# Substitutions in a minibinder against a bacterial DUF2849 protein

The target was a bacterial DUF2849 domain-containing protein.

Target sequence: MNTKATKKLVREGDLVAEVEVNLVEAEGGWAPYLSRDDANKLDDVRDALRAGDVKRASTLASRVYRLTPVTA

Starting binder: SKKKELEKLLLKISKSSRNRRRVKEFIKRISEKEAKKMLKVFKKIYDEKLASIDKLELAFINFKYDPNFDFESFLN

This is the structural model for those sequences.
Amino acid sequence: MNTKATKKLVREGDLVAEVEVNLVEAEGGWAPYLSRDDANKLDDVRDALRAGDVKRASTLASRVYRLTPVTA
Amino acid sequence: SKKKELEKLLLKISKSSRNRRRVKEFIKRISEKEAKKMLKVFKKIYDEKLASIDKLELAFINFKYDPNFDFESFLN
């Protein structure tokens, strides 16, 4: 089973998490797809961000950012 | 509306509360035009049993997280 490591972004409010997933590659060259486990991981990250649980989000995600408006 | 029809179908194929939540979030985001395209493919496959319920659910999950996911090719 071949997989392709990639990063997905999950945003809730002013927080953005980078989540590493391993897309499943099908033979024959058509687009790789997200496993159920990685889809669940993305949802768990979103739930953590929505709850303000940055520690849990940081455990699941590779990086968590807080967005700050650019001022003039 | 095509969004309401699609929502009903996606809820039928959903096996968990997690996926039912995914359906509700997804329906809020898509247009009627997008819903019409997706419904045409998913309803045919569901009604004619051309793929398993599990495969339909996986195709939906992937399209929710990747608007460029080719669910039609995946399901054939």

Every structure and binding effect described here was computed as a prediction, and none was measured.

## Phenylalanine 69 to tryptophan

When we changed the binder's phenylalanine 69 to tryptophan, what we saw was looser predicted binding. This loop residue still lay against the target's Tyr33 and added a hydrogen bond to the backbone of its Pro32. Those contacts did not explain the decline, and the starting design remained the running best.

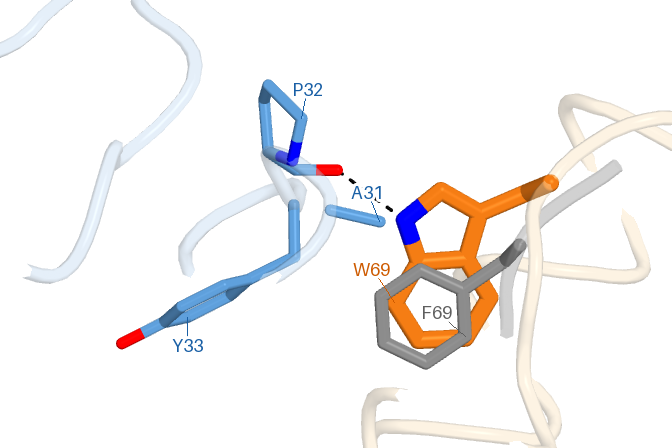
Phenylalanine 69 (gray) to tryptophan (orange), with target residues Ala31, Pro32 and Tyr33 in blue. These views use one predicted model apiece and draw its polar contacts as dashes; the text goes by what most predictions agree on, which may be fewer bonds.

## Arginine 18 to aspartate

What arginine 18 to aspartate produced was essentially unaltered predicted binding. In the binder's second helix, Arg18 had hydrogen-bonded to the backbone of target Asn40 and formed salt bridges with target Asp43 and Asp44. Aspartate kept none of this, but binder Arg22 picked up Asp44, perhaps compensating. The candidate was set aside.

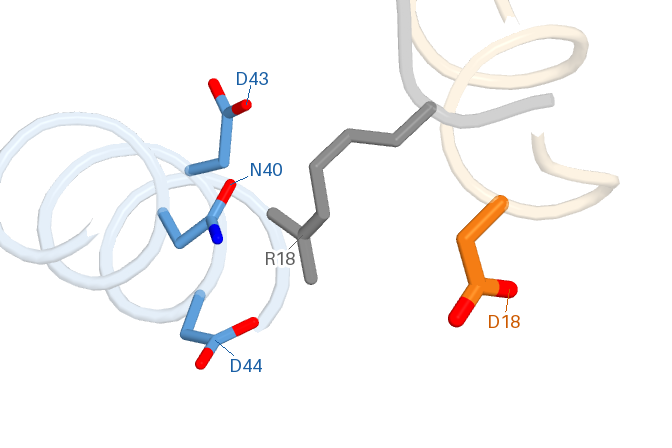
Arginine 18 to aspartate, with target Asn40, Asp43 and Asp44.

## Arginine 18 to lysine, isoleucine 45 to alanine

As a result of these two substitutions, predicted affinity roughly held. Lysine kept the positive charge yet only grazed target Asp44, which again paired with binder Arg22. Position 45, in the binder's third helix, made no lasting target contact either way. Neither substitution was kept.

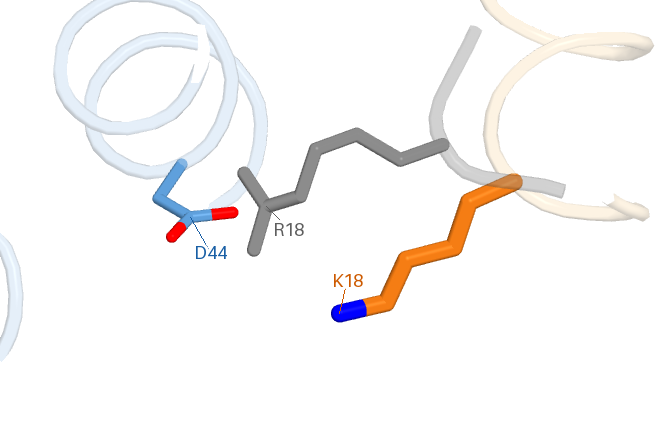
Arginine 18 to lysine near target Asp44, with the old binder overlaid on the new pose.

## Glutamate 57 to isoleucine, phenylalanine 69 to tyrosine

When we introduced this pair, what we saw was far looser predicted binding, and the running best stood. Isoleucine could not reproduce the salt bridge from Glu57, in the binder's fourth helix, to target Arg36. That was one possible cause, but the candidate could not be placed reliably, so its contacts were unknown.

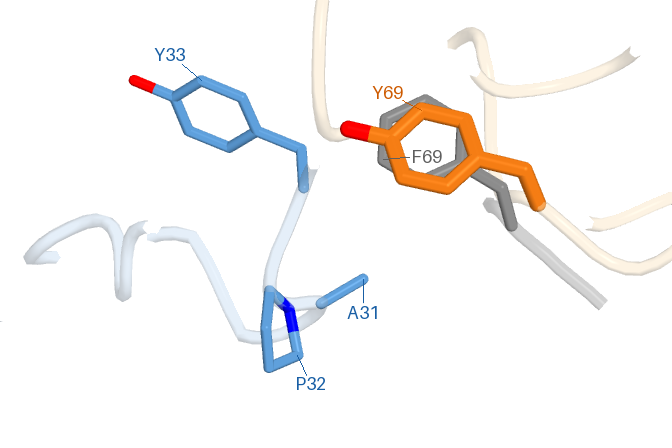
Phenylalanine 69 to tyrosine, with target Ala31, Pro32 and Tyr33.

## Arginine 22 to phenylalanine, aspartate 54 to glutamate, glutamate 57 to tryptophan

What these substitutions produced was weaker predicted binding, and they were dropped. Binder Arg22 had paired with target Asp43, while binder Asp54, through its backbone, and Glu57 had held target Arg36. Trading salt bridges for aromatic rings may have hurt, although the new arrangement was too uncertain to tell.

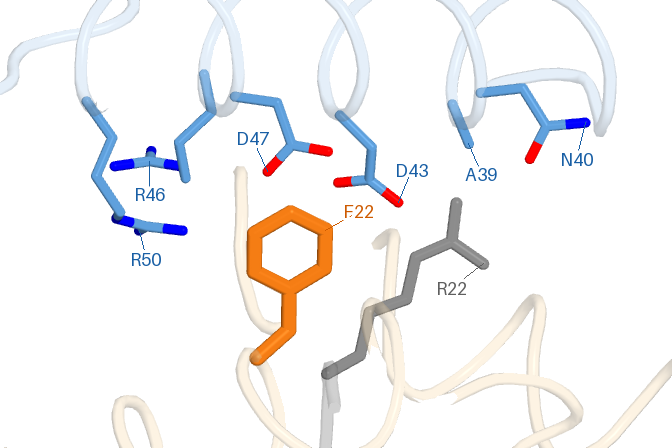
Arginine 22 to phenylalanine, with target residues including Asn40, Asp43 and Asp47.

## Tyrosine 65 to histidine, phenylalanine 74 to glycine

As a result of this pair, predicted affinity increased. In the binder's fourth helix, His65 preserved tyrosine's contacts with target Leu34, Leu42 and Asp43, and also nestled against target Ala39, hydrogen-bonding to its backbone. Glycine removed a loop ring that had rested on target Tyr33, while binder Lys55 now met target Trp30. Smaller residues may have let the surfaces settle differently, but neither substitution was tested alone. Both entered the running best.

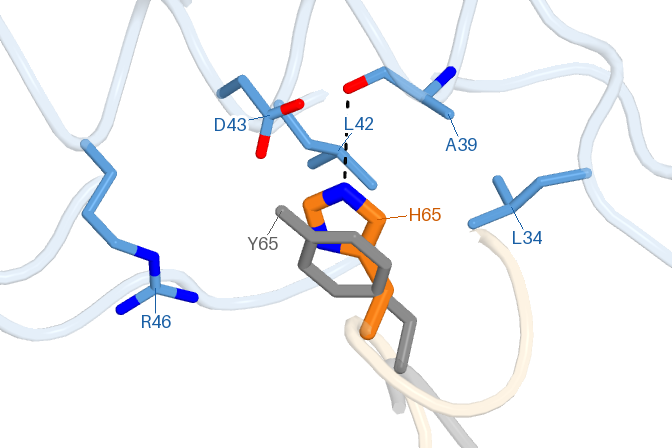
Tyrosine 65 to histidine, with target Leu34, Ala39, Leu42, Asp43 and Arg46.

## Lysine 55 to tyrosine

When we changed lysine 55 to tyrosine, what we saw was looser modelled binding. This fourth-helix residue stayed against target Trp30 and added a hydrogen bond to it. However, binder Leu75 lost its packing with Trp30, as did binder His65 with target Asp43. Those losses may have outweighed the new bond, and lysine stayed.

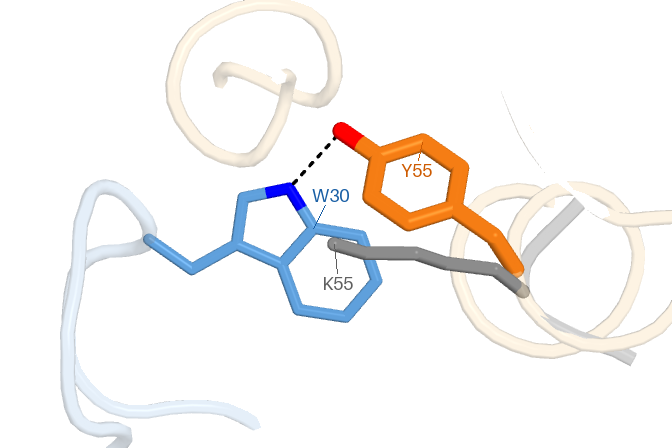
Lysine 55 to tyrosine, with target Trp30.

## Lysine 64 to tyrosine

What lysine 64 to tyrosine produced was tighter predicted binding, and the candidate became the running best. This fourth-helix position gave up a salt bridge with target Asp43 for a glancing touch, which did not explain the gain. The benefit may have been indirect: binder Arg22 gained a hydrogen bond to target Asn40 and left the like-charged target Arg50. Even that was mixed, since Arg22 lost its bridge to target Asp47 and binder Arg21 now neared Arg50.

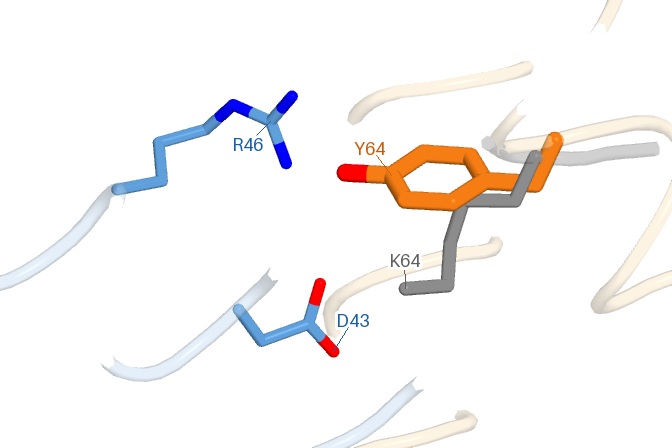
Lysine 64 to tyrosine, with target Asp43 and Arg46.

## Arginine 22 to isoleucine, aspartate 66 to glycine

As a result of these substitutions, predicted affinity fell sharply, and both were discarded. Isoleucine lost arginine's hydrogen bond to target Asn40 and salt bridge with target Asp43, and binder Arg18 also let go of Asn40. Loop position 66 only brushed target Lys8, before and after. The broken polar network seemed the likelier cause, though glycine could also have loosened the loop.

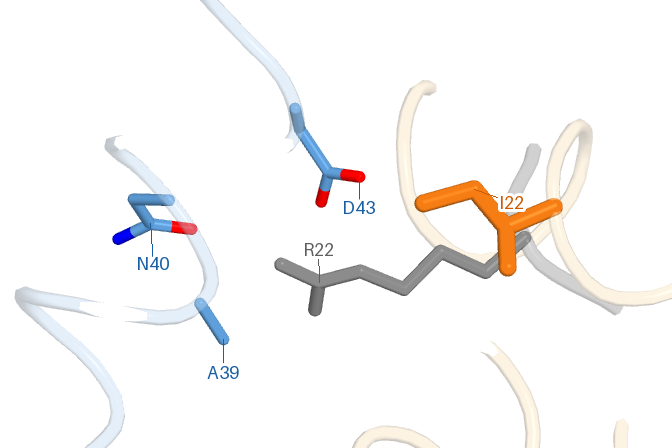
Arginine 22 to isoleucine, with target Ala39, Asn40 and Asp43.

## Glutamate 7 to lysine

When we changed glutamate 7 to lysine, what we saw was looser predicted binding. Neither side chain engaged the target from the binder's first helix, so the contacts offered no explanation. Glutamate stayed.

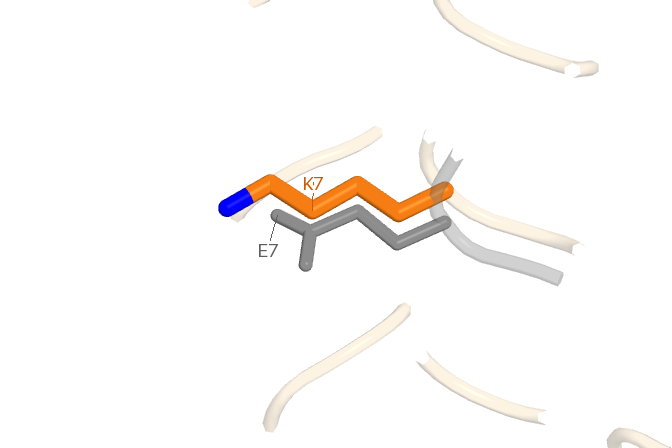
Glutamate 7 to lysine, with no target residue close enough to draw.

## Arginine 18 to serine, glycine 74 to leucine

What this pair produced was weaker computed binding, leaving the running best unchanged. The short serine lost arginine's hold on target Asn40 and Asp44. Leucine reached target Trp30, but binder Phe71 lost its backbone hydrogen bond to that residue and binder Leu75 lost its packing there. Either disruption could have been responsible.

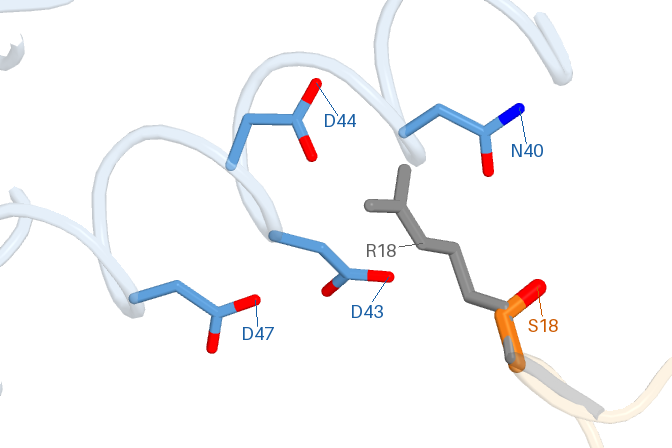
Arginine 18 to serine, with target Asn40, Asp43, Asp44 and Asp47.

## Glutamate 7 to lysine, isoleucine 45 to histidine

With these two substitutions, predicted affinity roughly held. Neither position had a stable contact with the target. Since Lys7 alone had been unfavorable, His45 may have offset it in a way the contacts did not reveal. Neither was carried forward.

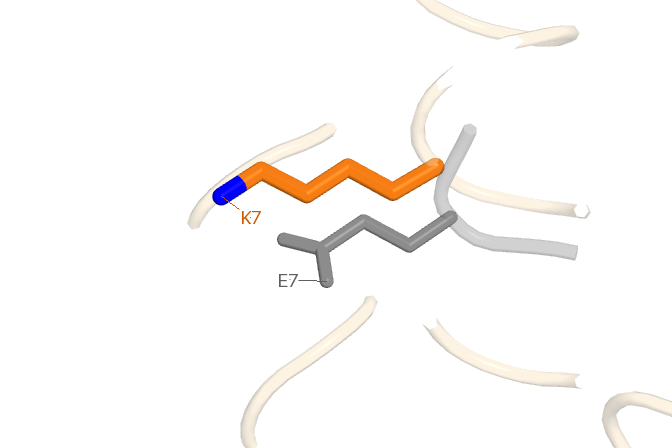
Glutamate 7 to lysine, with no target residue within drawing range.

## Isoleucine 53 to lysine

When we changed isoleucine 53 to lysine, what we saw was steady predicted binding. This fourth-helix position stayed out of the interface. Binder Arg18 gained a salt bridge with target Asp43 to no evident benefit, and the running best stood.

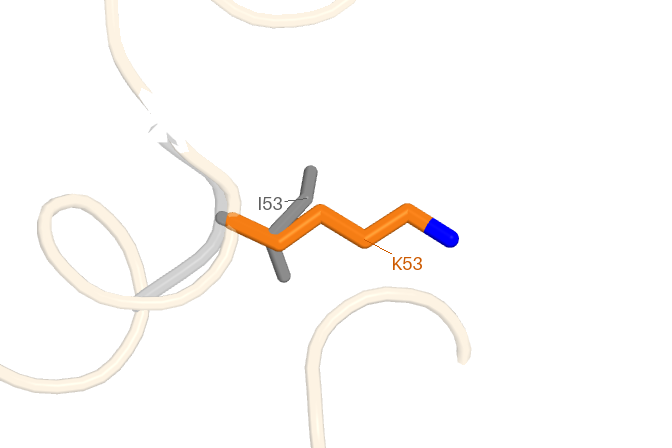
Isoleucine 53 to lysine, with no target residue near enough to show.

## Valine 23 to isoleucine, phenylalanine 26 to leucine, phenylalanine 69 to tryptophan

What these substitutions produced was tighter predicted binding, and all three were kept. Positions 23 and 26, in the binder's second helix, made no lasting target contact. Binder Trp69 retained the packing against target Trp30 and Tyr33 and added hydrogen bonds to the target backbone at Ala31 and Pro32.

Tryptophan offers a ring NH that phenylalanine lacks, yet the same substitution had lowered predicted affinity in the starting design. Perhaps it suited a loop that now also lay against Trp30, or perhaps the helix substitutions supplied the gain.

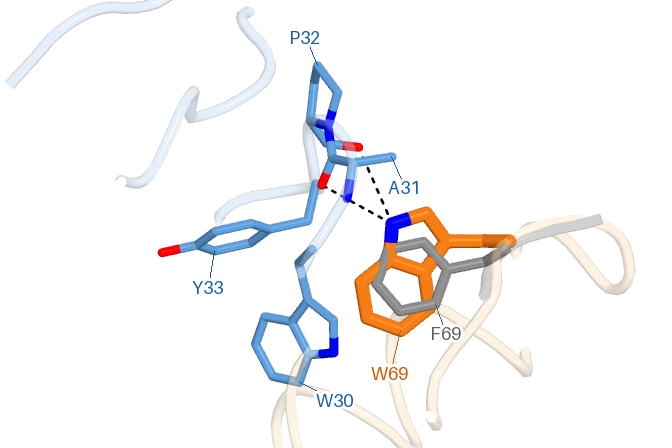
Phenylalanine 69 to tryptophan, with target Trp30, Ala31, Pro32 and Tyr33.

## Tyrosine 64 to arginine, tryptophan 69 to methionine

As a result of this pair, predicted affinity dropped steeply, and the candidate was rejected. Binder Tyr64 had only skimmed target Asp43 and Arg46, whereas Trp69 had supplied aromatic packing and hydrogen bonds. Losing that ring was a plausible cause, but no dependable model of the complex emerged.

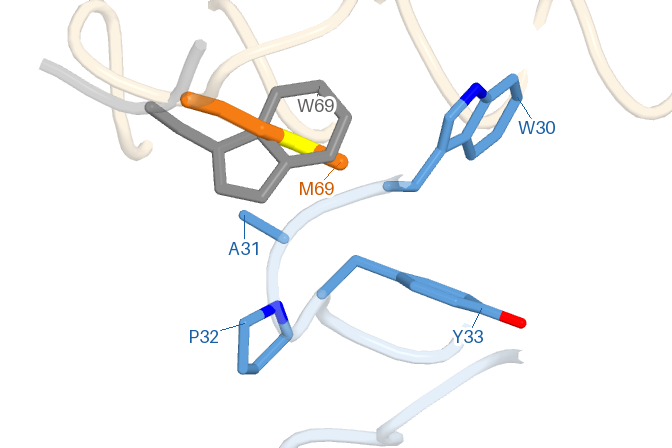
Tryptophan 69 to methionine, with target Trp30, Ala31, Pro32 and Tyr33.

## Arginine 18 to tyrosine, leucine 58 to phenylalanine

When we introduced these substitutions, what we saw was much looser predicted binding. Tyrosine removed a positive charge facing target Asp43 and Asp44, and phenylalanine may have crowded the spot where Leu58, in the binder's fourth helix, met target Trp30 and Tyr33. With the binder's placement uncertain, both explanations remained guesses. Neither substitution was kept.

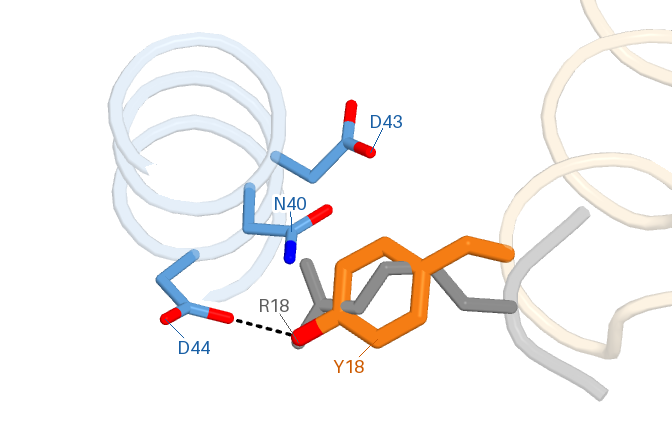
Arginine 18 to tyrosine, with target Asn40, Asp43 and Asp44.

## Histidine 65 to arginine, tryptophan 69 to histidine, phenylalanine 71 to alanine

What this trio produced was far weaker predicted binding, and the running best stood. A long, charged arginine may have fitted poorly beside target Leu34 and Leu42, while smaller residues at 69 and 71 may have unsettled the binder loop holding target Trp30. The modelled complex was too unreliable to separate these effects.

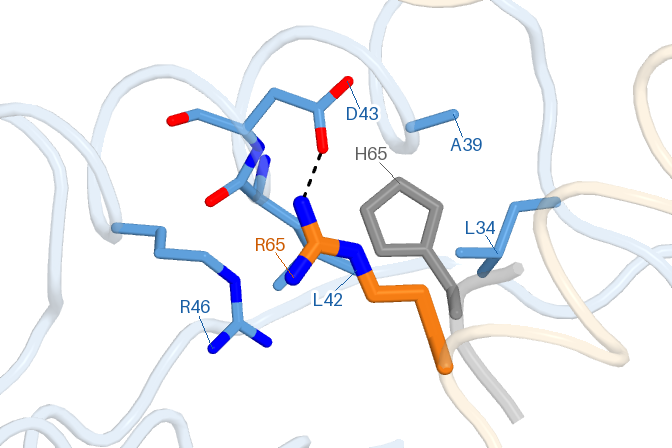
Histidine 65 to arginine, with target Leu34, Ala39, Leu42, Asp43 and Arg46.

## Histidine 65 to asparagine, leucine 75 to phenylalanine

As a result of these substitutions, predicted affinity increased, and both joined the running best. Asparagine stayed against target Leu34, gave up target Ala39, Leu42 and Asp43, and hydrogen-bonded to target Arg46. In the binder's loop, Phe75 lay against target Trp30, as leucine had. An amide oxygen suits an arginine partner and an aromatic ring suits tryptophan, so either could have helped.

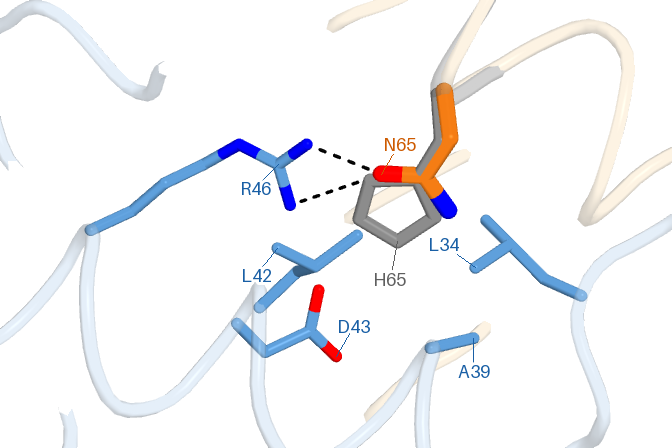
Histidine 65 to asparagine, with target Leu34, Ala39, Leu42, Asp43 and Arg46.

## Aspartate 54 to serine, tyrosine 64 to asparagine

When we introduced this pair, what we saw was looser predicted binding. Serine kept the backbone hydrogen bond to target Arg36 and added another, but removed a negative charge near that arginine. Asparagine lost tyrosine's light touch on target Asp43 and Arg46. Either loss may have mattered, and the candidate was set aside.

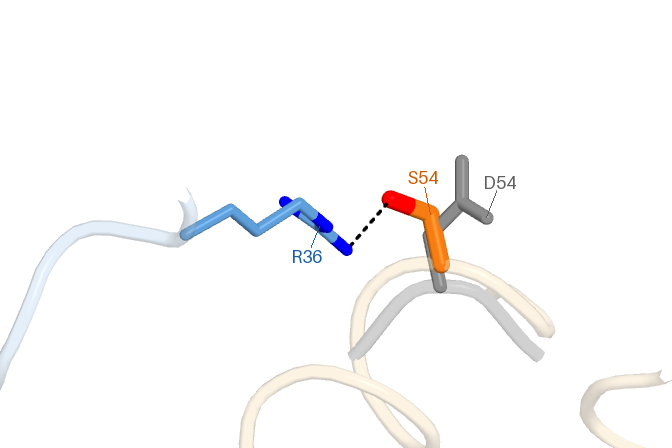
Aspartate 54 to serine, with target Arg36.

## What this target wanted from a binder

The overall best design carried Ile23, Leu26, Tyr64, Asn65, Trp69, Gly74 and Phe75. It was predicted to bind far better than the start, with a confidently modelled interface.

Final binder: SKKKELEKLLLKISKSSRNRRRIKELIKRISEKEAKKMLKVFKKIYDEKLASIDKLELAFINFYNDPNWDFESGFN

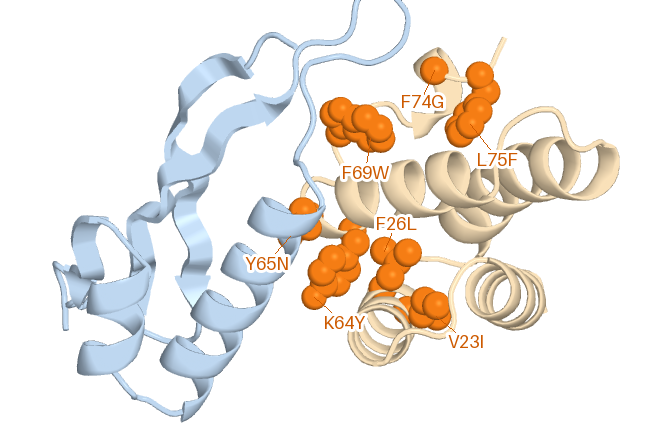
The final complex, with the target pale blue, the binder pale orange and side chains that differ from the start as orange spheres.

Along the target's helix, the predictions favored complementary charges. Binder Arg18, Arg21 and Arg22 faced the acidic stretch of target Asp43, Asp44 and Asp47, while binder Glu25 and Glu57 paired with target Arg50 and Arg36. Beyond the helix, binder Asp66 paired with target Lys8.

Around the target's Trp30 and Tyr33, they favored hydrophobic packing from binder Leu58, Trp69 and Phe75, supported by Lys55 and Ala59. Binder Trp69 and Asn62 added hydrogen bonds to the target's loop backbone. At binder position 65, the favored candidates had a compact polar residue, histidine or asparagine, beside target Leu34.

The predictions disfavored candidates with hydrophobic residues at binder positions 22 or 57, larger ones at 55, 58 or in place of Gly74, or methionine or histidine in place of Trp69. Most of those warnings came from combined substitutions, so they remained tentative. An extra hydrogen bond alone did not ensure tighter predicted binding, and each substitution had to be judged within the design that carried it.